Scientist: The target is an ATPase involved in chromosome partitioning, possibly just one domain of it.

Target sequence: MPVIAVSNPKGGAGKSTTTLLLASYLAQKGASVCILDADPNQPIHDWKTQGTSTTKLVVVGGVRESNLMEILDAQKQQFIFIDLEGTASVLVSRSIALADFVIIPVQASAVDVRQASKAIRAVRDEERVAQRSNPERRIPFKVLMTRTPAPGAPVSSVQQQLEKEISAAGIPRFKNSLAERLAFKAIFVERLSLPELHSHRVGNLEAAYENVHLVVEELIETLARLQKEETE

Starting binder: RRKSIQLLSSYLFLIRFEDDKGKSEEDTKKNVKKYLDLFKKDFGDDYDIDDLKKDAEDNKDFMGEEYLELYKMFIEFLEK

Modelled complex:
């Protein structure tokens, strides 16, 4: 099973939105999916246990550095997401080291830019450590822009500058982004997946679903490419 | 062998994804054969059908019914 770590910036409850959107979309399409909720506030575990979603999505709460390996070894699902917050813990370092792919969500703000730089360094540092034992070990990652303007709308000067810096540094990024959408907040409020939301309460659901669709398609195509490269 | 199951999982999702466009059963079979050809190009015979069947059985309660049927169809075509 691919292990996908989502390295969210510190201090953002809405930062687990990426993990939940992507994983629940896969599960809604019938894929076998597990989320390890490694966030101290347990937002996805609370979503699962306190909500009424019928999505076949396994959520394991209380993930810590001491039980991470035991939990991972027990899972049989085809896709495993680890929802992480921050970069400064053994749990985060260990999760990155075990990941087949890392997603780094970034919104275009000065705070998130600094946190993204730390997350990229953390991935690269774990890769360097792993290469001392296995020179062929790679820890692939991509930045995912979040809370972006609607497609076709102008982007801020901060976002333009960030995208230029990412490009100039050769940092891999998702072509698609997760736009700023009320539907993406509503999944946590209603404790439902996107297809389970009521259209009379939340507008633009079709556009929100298409937005996640494109990001998930890009994720799966990325995973397939990486998995081909590792056939030996 | 673990990598073959991982790639198969990704391909199954891509087939399922294309089927949401309202495709017929014949279009589904064409897509399964397309991804089966890609899978065989990458692994040749370096996979174990019994491992794939075990993975499908281990995951049957975590999968949607239509997704499990695609997995079973993919395995069946690999056996031929």
């Amino acid at each position: 099973m691919p292990v996908i770590a989502v390295s969210n910036p510190k201090g953002g409850a809405g930062k687990s939105t990426t993990t939940l959107l992507l994983a629940s979309y896969l599960a809604q399409k019938g894929a076998s999916v597990c989320i390890l909720d490694a966030d101290p506030n347990q937002p996805i575990h609370d979503w699962k246990t306190q909500g009424t979603s019928t999505t076949k999505l396994v959520v394991v709460g209380g993930v810590r550095e001491s039980n991470l390996m035991e939990i991972l070894d027990a899972q049989k699902q085809q896709f495993i997401f680890i929802d992480l917050e921050g970069t400064a813990s053994v749990l985060v370092s260990r999760s990155i080291a075990l990941a087949d792919f890392v997603i780094i969500p970034v919104q275009a703000s000065a705070v998130d830019v600094r946190q993204a730089s730390k997350a990229i360094r953390a991935v690269r540092d774990e890769e360097r450590v792993a290469q001392r034992s296995n020179p062929e070990r790679r820890i692939p990652f991509k930045v995912l822009m979040t809370r972006t303007p609607a497609p076709g709308a102008p982007v801020s000067s901060v976002q333009q500058q960030l995208e230029k810096e990412i490009s100039a540094a050769g940092i891999p990024r998702f072509k698609n982004s997760l736009a700023e959408r009320l539907a993406f907040k509503a999944i946590f409020v209603e404790r439902l997946s996107l297809p389970e939301l009521h259209s009379h309460r939340v507008g633009n659901l079709e556009a929100a679903y298409e937005n996640v669709h494109l990001v998930v398609e890009e994720l799966i195509e990325t995973l397939a490419r990486l998995q081909k490269e590792e056939t030996e | 062998r673990r990598k073959s199951i991982q790639l198969l999982s990704s391909y199954l999702f891509l087939i399922r994804f294309e089927d949401d466009k309202g495709k017929s059963e014949e279009d589904t079979k064409k897509n399964v054969k397309k991804y089966l050809d890609l899978f065989k190009k990458d692994f040749g015979d370096d996979y174990d059908i019994d491992d794939l069947k075990k993975d499908a059985e281990d995951n049957k309660d975590f999968m949607g019914e239509e997704y499990l049927e695609l997995y079973k169809m993919f395995i069946e075509f690999l056996e031929k």

All structures here are computed, so every effect on binding is a prediction rather than a measurement.

Our first mutant has threonine in place of Gln6, tyrosine in place of Phe17 and glutamate in place of Asn59. Gln6 hydrogen-bonds to the target's Met1 backbone, Phe17 lies against its Tyr25, His213 and Glu217, and Asn59 hydrogen-bonds to its Ser32 and Lys76 backbone. What happens?

Colleague: It is predicted to bind far worse, so the starting design remains the parent. The model cannot place it reliably, and the three substitutions cannot be judged separately.

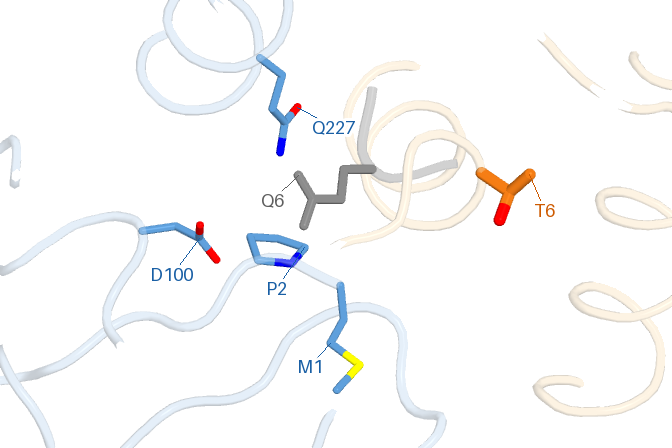
Threonine in place of Gln6, overlaid on the parent's pose near the target's Met1, Pro2, Asp100 and Gln227, with old side chains gray, new ones orange and target residues blue. Each close-up shows one of several predicted models, with close polar atoms joined by dashes; the text goes by what most predictions agree on, which may be fewer bonds.

Scientist: What about threonine in place of Ser9, lysine in place of Phe13 and glutamine in place of Phe62? On the target, Ser9 hydrogen-bonds to Gln78, Phe13 nestles among Tyr25, Leu26, Lys29, Val216 and Ile220, and Phe62 touches Ser32, Val58 and Gln77.

Colleague: This mutant is far less likely to bind, by the model, and is dropped. Its position is uncertain. I suspect Lys13, which would bring charge into a largely nonpolar patch beside the target's own Lys29.

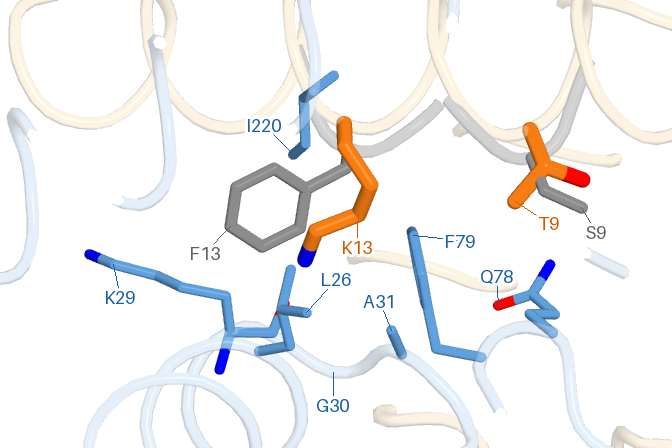
Lysine in place of Phe13 and threonine in place of Ser9, with the target's Leu26, Lys29, Gln78, Phe79 and Ile220.

Scientist: And valine in place of Leu36, a second-helix residue with no lasting target contact?

Colleague: That is predicted to be beneficial, and this mutant becomes the parent. Val36 also stays off the target, while Ser9 loses its hydrogen bond to the target's Gln78. The contacts don't explain the gain.

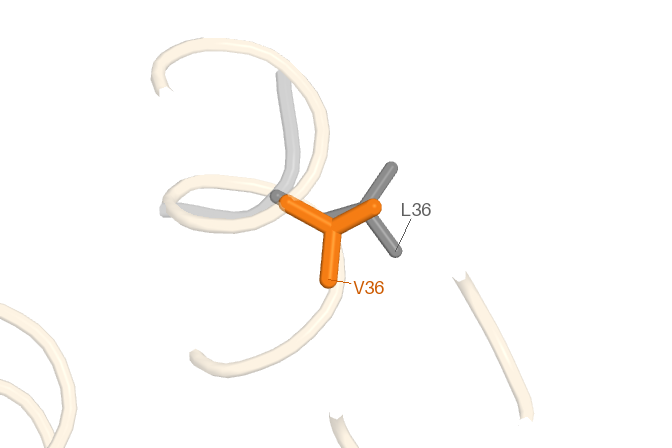
Valine in place of Leu36, with no target residue near enough to draw.

Scientist: Suppose we put methionine in place of Phe13 and glutamine in place of Phe62. Phe13 fills the patch around the target's Leu26 and Ile220, and Phe62 rests on its Ser32, Val58 and Gln77.

Colleague: The pair is predicted to stabilize the complex, and both carry forward. Met13 touches the target's Leu26, Lys29, Ala31 and Ile220, while Gln62 hydrogen-bonds to its Gln77. Flexible, nonpolar methionine may suit the patch, and an amide may suit the polar edge, but neither earns the credit alone.

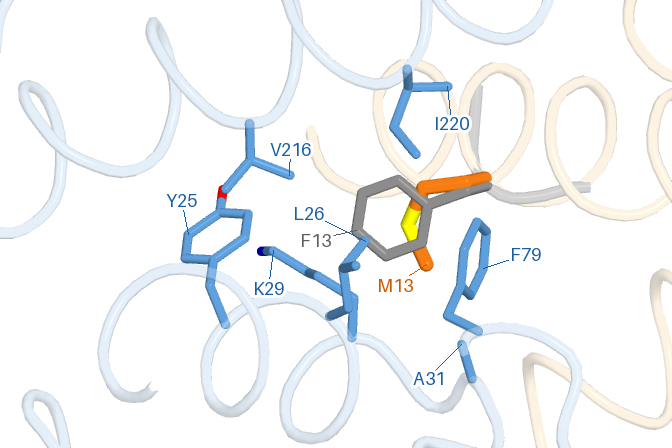
Methionine in place of Phe13, among the target's Tyr25, Leu26, Lys29, Val216 and Ile220.

Scientist: Now take methionine in place of Ser9, lysine in place of Met13 and tyrosine in place of Phe43. Ser9 lies against the target's Gln78 and Phe79, Met13 against its Leu26 patch, and Phe43 against its Thr231.

Colleague: The combination is predicted to be very harmful, with no dependable binding arrangement, so the parent stays. Both mutants with Lys13 fare badly, which suggests a cost for burying charge there, though each has other substitutions.

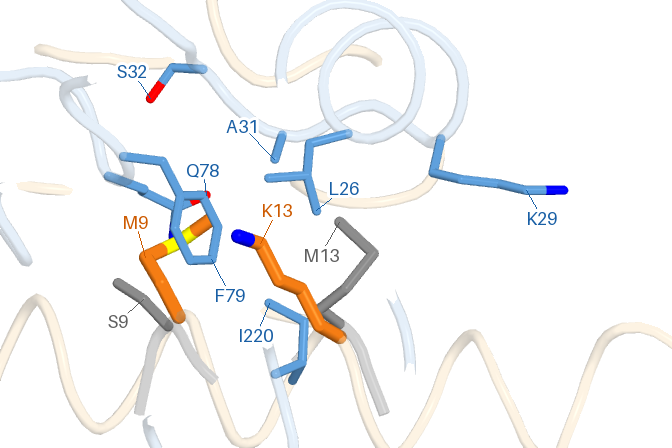
Lysine in place of Met13 and methionine in place of Ser9, overlaid on the parent's pose near the target's Leu26, Lys29, Gln78, Phe79 and Ile220.

Scientist: How about glutamate in place of Lys3 and tryptophan in place of Tyr67? Lys3 forms a salt bridge with the target's Glu230. Tyr67 covers its Gly30 and Ala31 and hydrogen-bonds to its Gln78.

Colleague: They are predicted to destabilize the complex, and neither is kept. Trp67 preserves tyrosine's contacts, but Glu3 sets a negative charge beside the target's Glu230. Turning attraction into repulsion is the likelier cause.

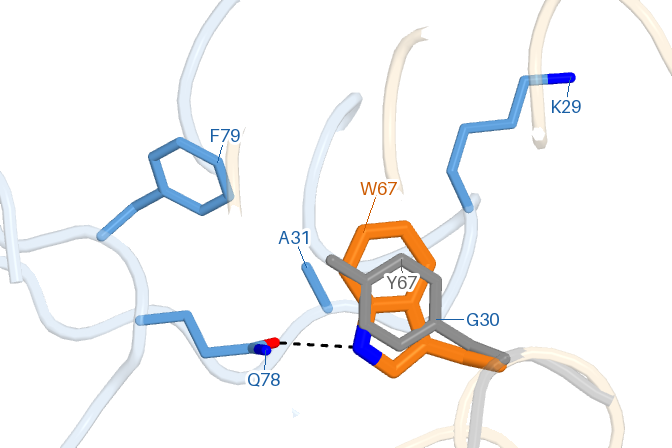
Tryptophan in place of Tyr67, beside the target's Gly30, Ala31 and Gln78.

Scientist: Consider leucine in place of Ile5, isoleucine in place of Ser10 and methionine in place of Phe43. Ile5 grazes the target's Met1, Ser10 touches its Ala224 and hydrogen-bonds to its Gln227, and Phe43 meets its Thr231.

Colleague: This mutant is predicted to bind better and becomes the parent. Ile10 fits against the target's Pro2, Leu223 and Ala224, Leu5 remains marginal, and Met43 has no lasting contact. The binder's Arg2 gains a salt bridge to the target's Asp100, and Ser9 a hydrogen bond to its Gln78 backbone, while Lys3 loses its salt bridge. Covering nonpolar surface with isoleucine plausibly helps, although that substitution isn't isolated.

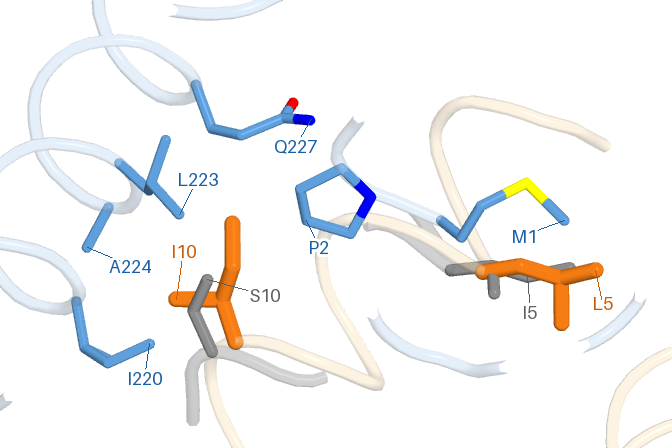
Isoleucine in place of Ser10 and leucine in place of Ile5, near the target's Met1, Pro2, Leu223, Ala224 and Gln227.

Scientist: What does histidine in place of Asp55 do? The aspartate only brushes the target's Lys76 and Gln78.

Colleague: It is predicted to be neutral, so the parent stands. His55 hydrogen-bonds to the target's Lys76 backbone, but an exposed bond may gain little over bonding to water.

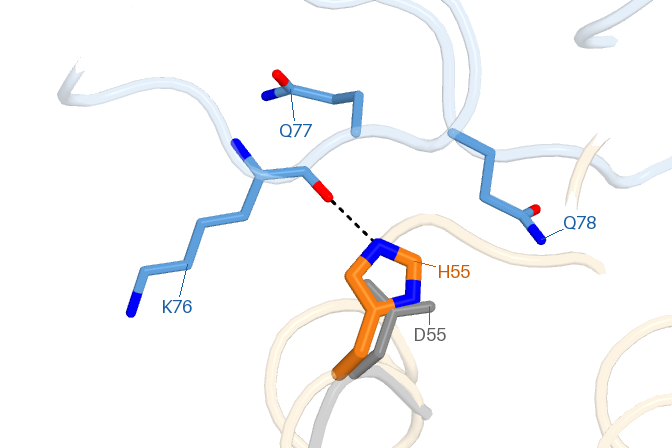
Histidine in place of Asp55, by the target's Lys76, Gln77 and Gln78.

Scientist: And asparagine in place of Gln6, which touches the target's Pro2 and hydrogen-bonds to its Met1 backbone and Asp100?

Colleague: That is predicted to be harmless, without displacing the parent. The shorter amide keeps the contacts with the target's Met1 and Pro2 but loses the bond to its Asp100, which therefore seems dispensable.

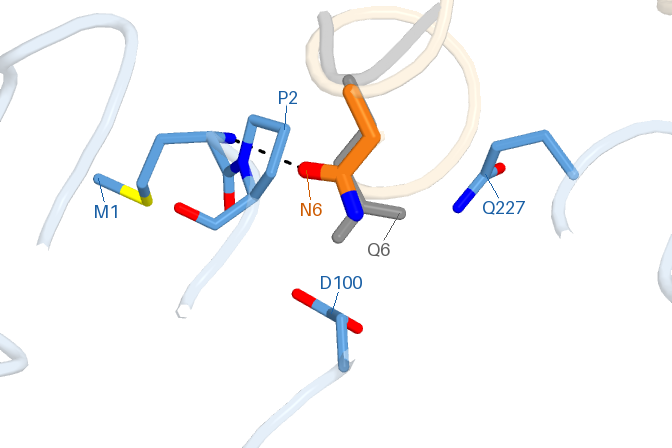
Asparagine in place of Gln6, near the target's Met1, Pro2 and Asp100.

Scientist: Take histidine in place of Asp55 together with methionine in place of Tyr67. Asp55 skims the target's Lys76 and Gln78, and Tyr67 covers its Gly30 and Ala31.

Colleague: Predicted binding is about unchanged, and we keep the parent. His55 contacts the target's Lys76 backbone and Gln78, while Ser9 loses its bond to that glutamine's backbone. Met67 covers the same residues as tyrosine, so a ring appears unnecessary.

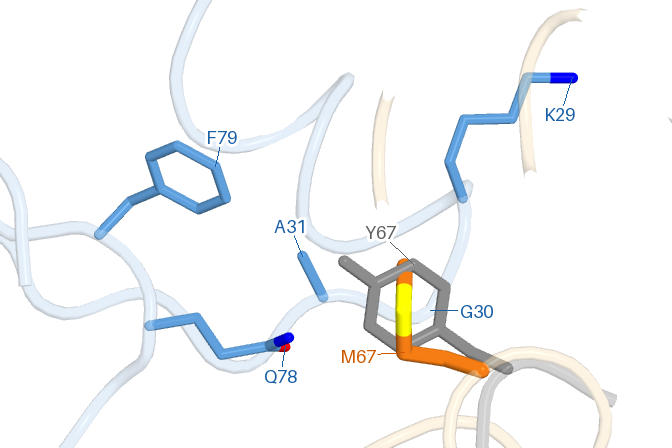
Methionine in place of Tyr67, beside the target's Gly30, Ala31 and Gln78.

Scientist: What if histidine in place of Asp55 comes with asparagine in place of Ser9? Asp55 is peripheral, while Ser9 bonds to the target's Gln78 backbone and touches its Phe79.

Colleague: The pair is predicted to be neutral and isn't adopted. Asn9 hydrogen-bonds to the target's Gln78 but leaves its Phe79, and His55 leans on that same glutamine. One small polar residue seems able to replace another at position 9.

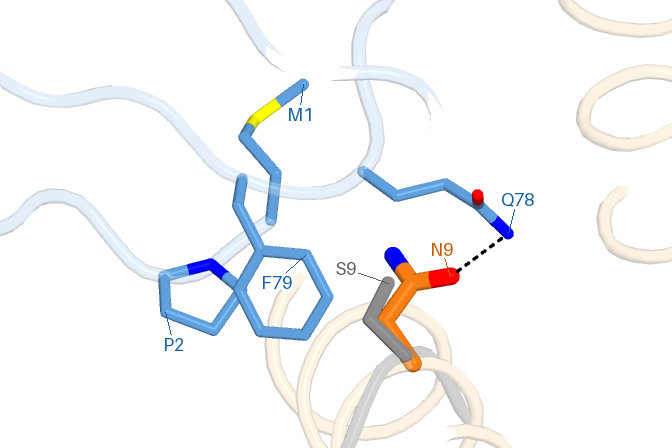
Asparagine in place of Ser9, near the target's Gln78 and Phe79.

Scientist: How about aspartate in place of Gln6 and tryptophan in place of Asn59? Gln6 bonds to the target's Met1 and Asp100, and Asn59 to its Ser32 and Lys76 backbone.

Colleague: By the model, this mutant is less likely to bind, so the parent stays. Asp6 keeps the backbone bond but sits near the target's negative Asp100. Trp59 spreads onto the target's Gln77 and Gln78 and loses the bond to its Ser32. Since similarly sized asparagine is tolerated at position 6, repulsion is a reasonable suspect, though tryptophan may contribute.

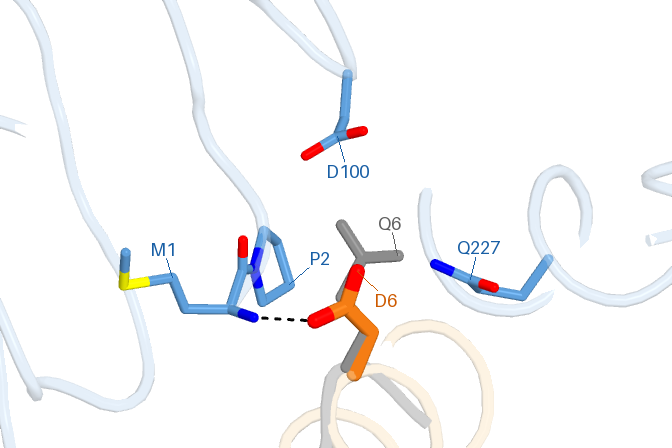
Aspartate in place of Gln6, near the target's Met1, Pro2 and Asp100.

Scientist: And aspartate in place of Met13, which touches the target's Leu26, Lys29, Phe79 and Ile220?

Colleague: Alone, it is predicted to be strongly deleterious, and it is discarded. Asp13 retains the target's Phe79 and Ile220 but loses its Leu26 and Lys29, and neighboring binder residues shed contacts too. A short, charged side chain probably underfills this patch and pays for leaving water. The lysine mutants fit that distaste for charge.

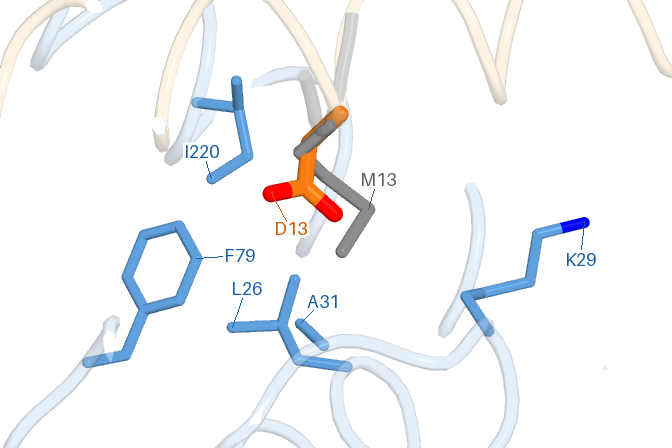
Aspartate in place of Met13, among the target's Leu26, Lys29, Phe79 and Ile220.

Scientist: Suppose we combine asparagine in place of Gln6, histidine in place of Asp55 and methionine in place of Tyr67. The originals sit by the target's Met1 and Asp100, its Lys76, and its Gly30 and Ala31, respectively.

Colleague: They are predicted to leave the complex about as stable, and the parent is retained. Asn6 gives up the target's Asp100, His55 bonds to its Lys76 backbone, and Met67 keeps tyrosine's contacts. These neutral changes apparently add up to no gain.

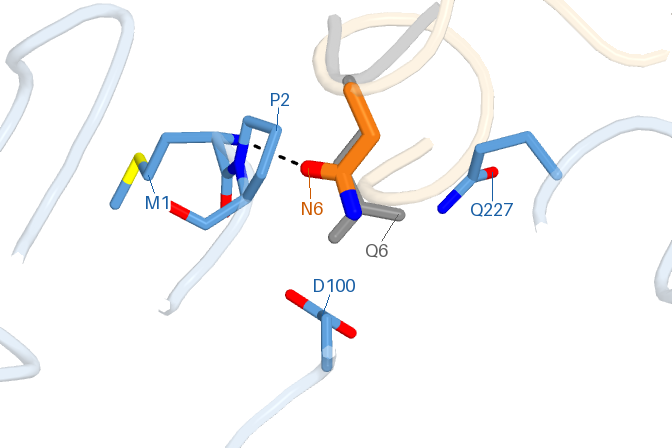
Asparagine in place of Gln6, with the target's Met1, Pro2, Asp100 and Gln227.

Scientist: What about valine in place of Leu68, a fourth-helix residue with no persistent target contact?

Colleague: It is predicted to be harmless but no improvement, and isn't kept. Val68 stays off the target too, and small contact shifts at the binder's Gln62 and Met63 seem to matter little.

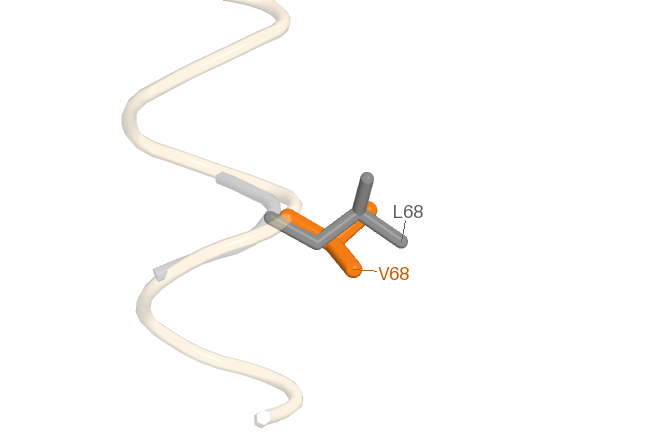
Valine in place of Leu68, with no target residue within drawing range.

Scientist: Which design comes out best overall?

Colleague: The one carrying Leu5, Ile10, Met13, Val36, Met43 and Gln62. It is predicted to bind far better than the start, with a confidently modeled interface.

Its sequence is: RRKSLQLLSIYLMLIRFEDDKGKSEEDTKKNVKKYVDLFKKDMGDDYDIDDLKKDAEDNKDQMGEEYLELYKMFIEFLEK

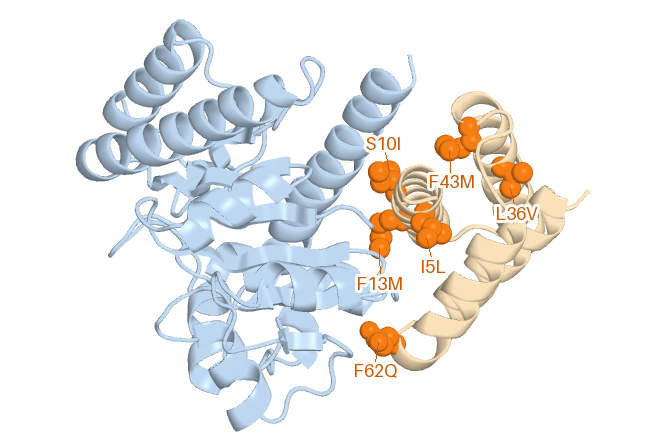
The final complex, with the target pale blue, the binder pale orange and side chains that differ from the start as orange spheres.

Scientist: So what does this target want from a binder?

Colleague: The predictions favor a nonpolar face on the binder's first helix. Ile10 meets the target's Pro2, Leu223 and Ala224, Met13 its Leu26 and Phe79, Leu14 its Ile220, and Phe17 its Tyr25 and Val216. Position 13 has the clearest preference, for a sizable nonpolar side chain.

Around that face, they favor an uncharged amide at 6, a small polar residue at 9, and tyrosine or methionine at 67. The best design also pairs Arg2, Asp20 and Asp58 with the target's Asp100, Lys29 and Lys76, and Asn59 with its Ser32, though none of these is tested alone.

Avoid charge at 13 and, more tentatively, acidic residues at 3 and 6, where they face the target's Glu230 and Asp100.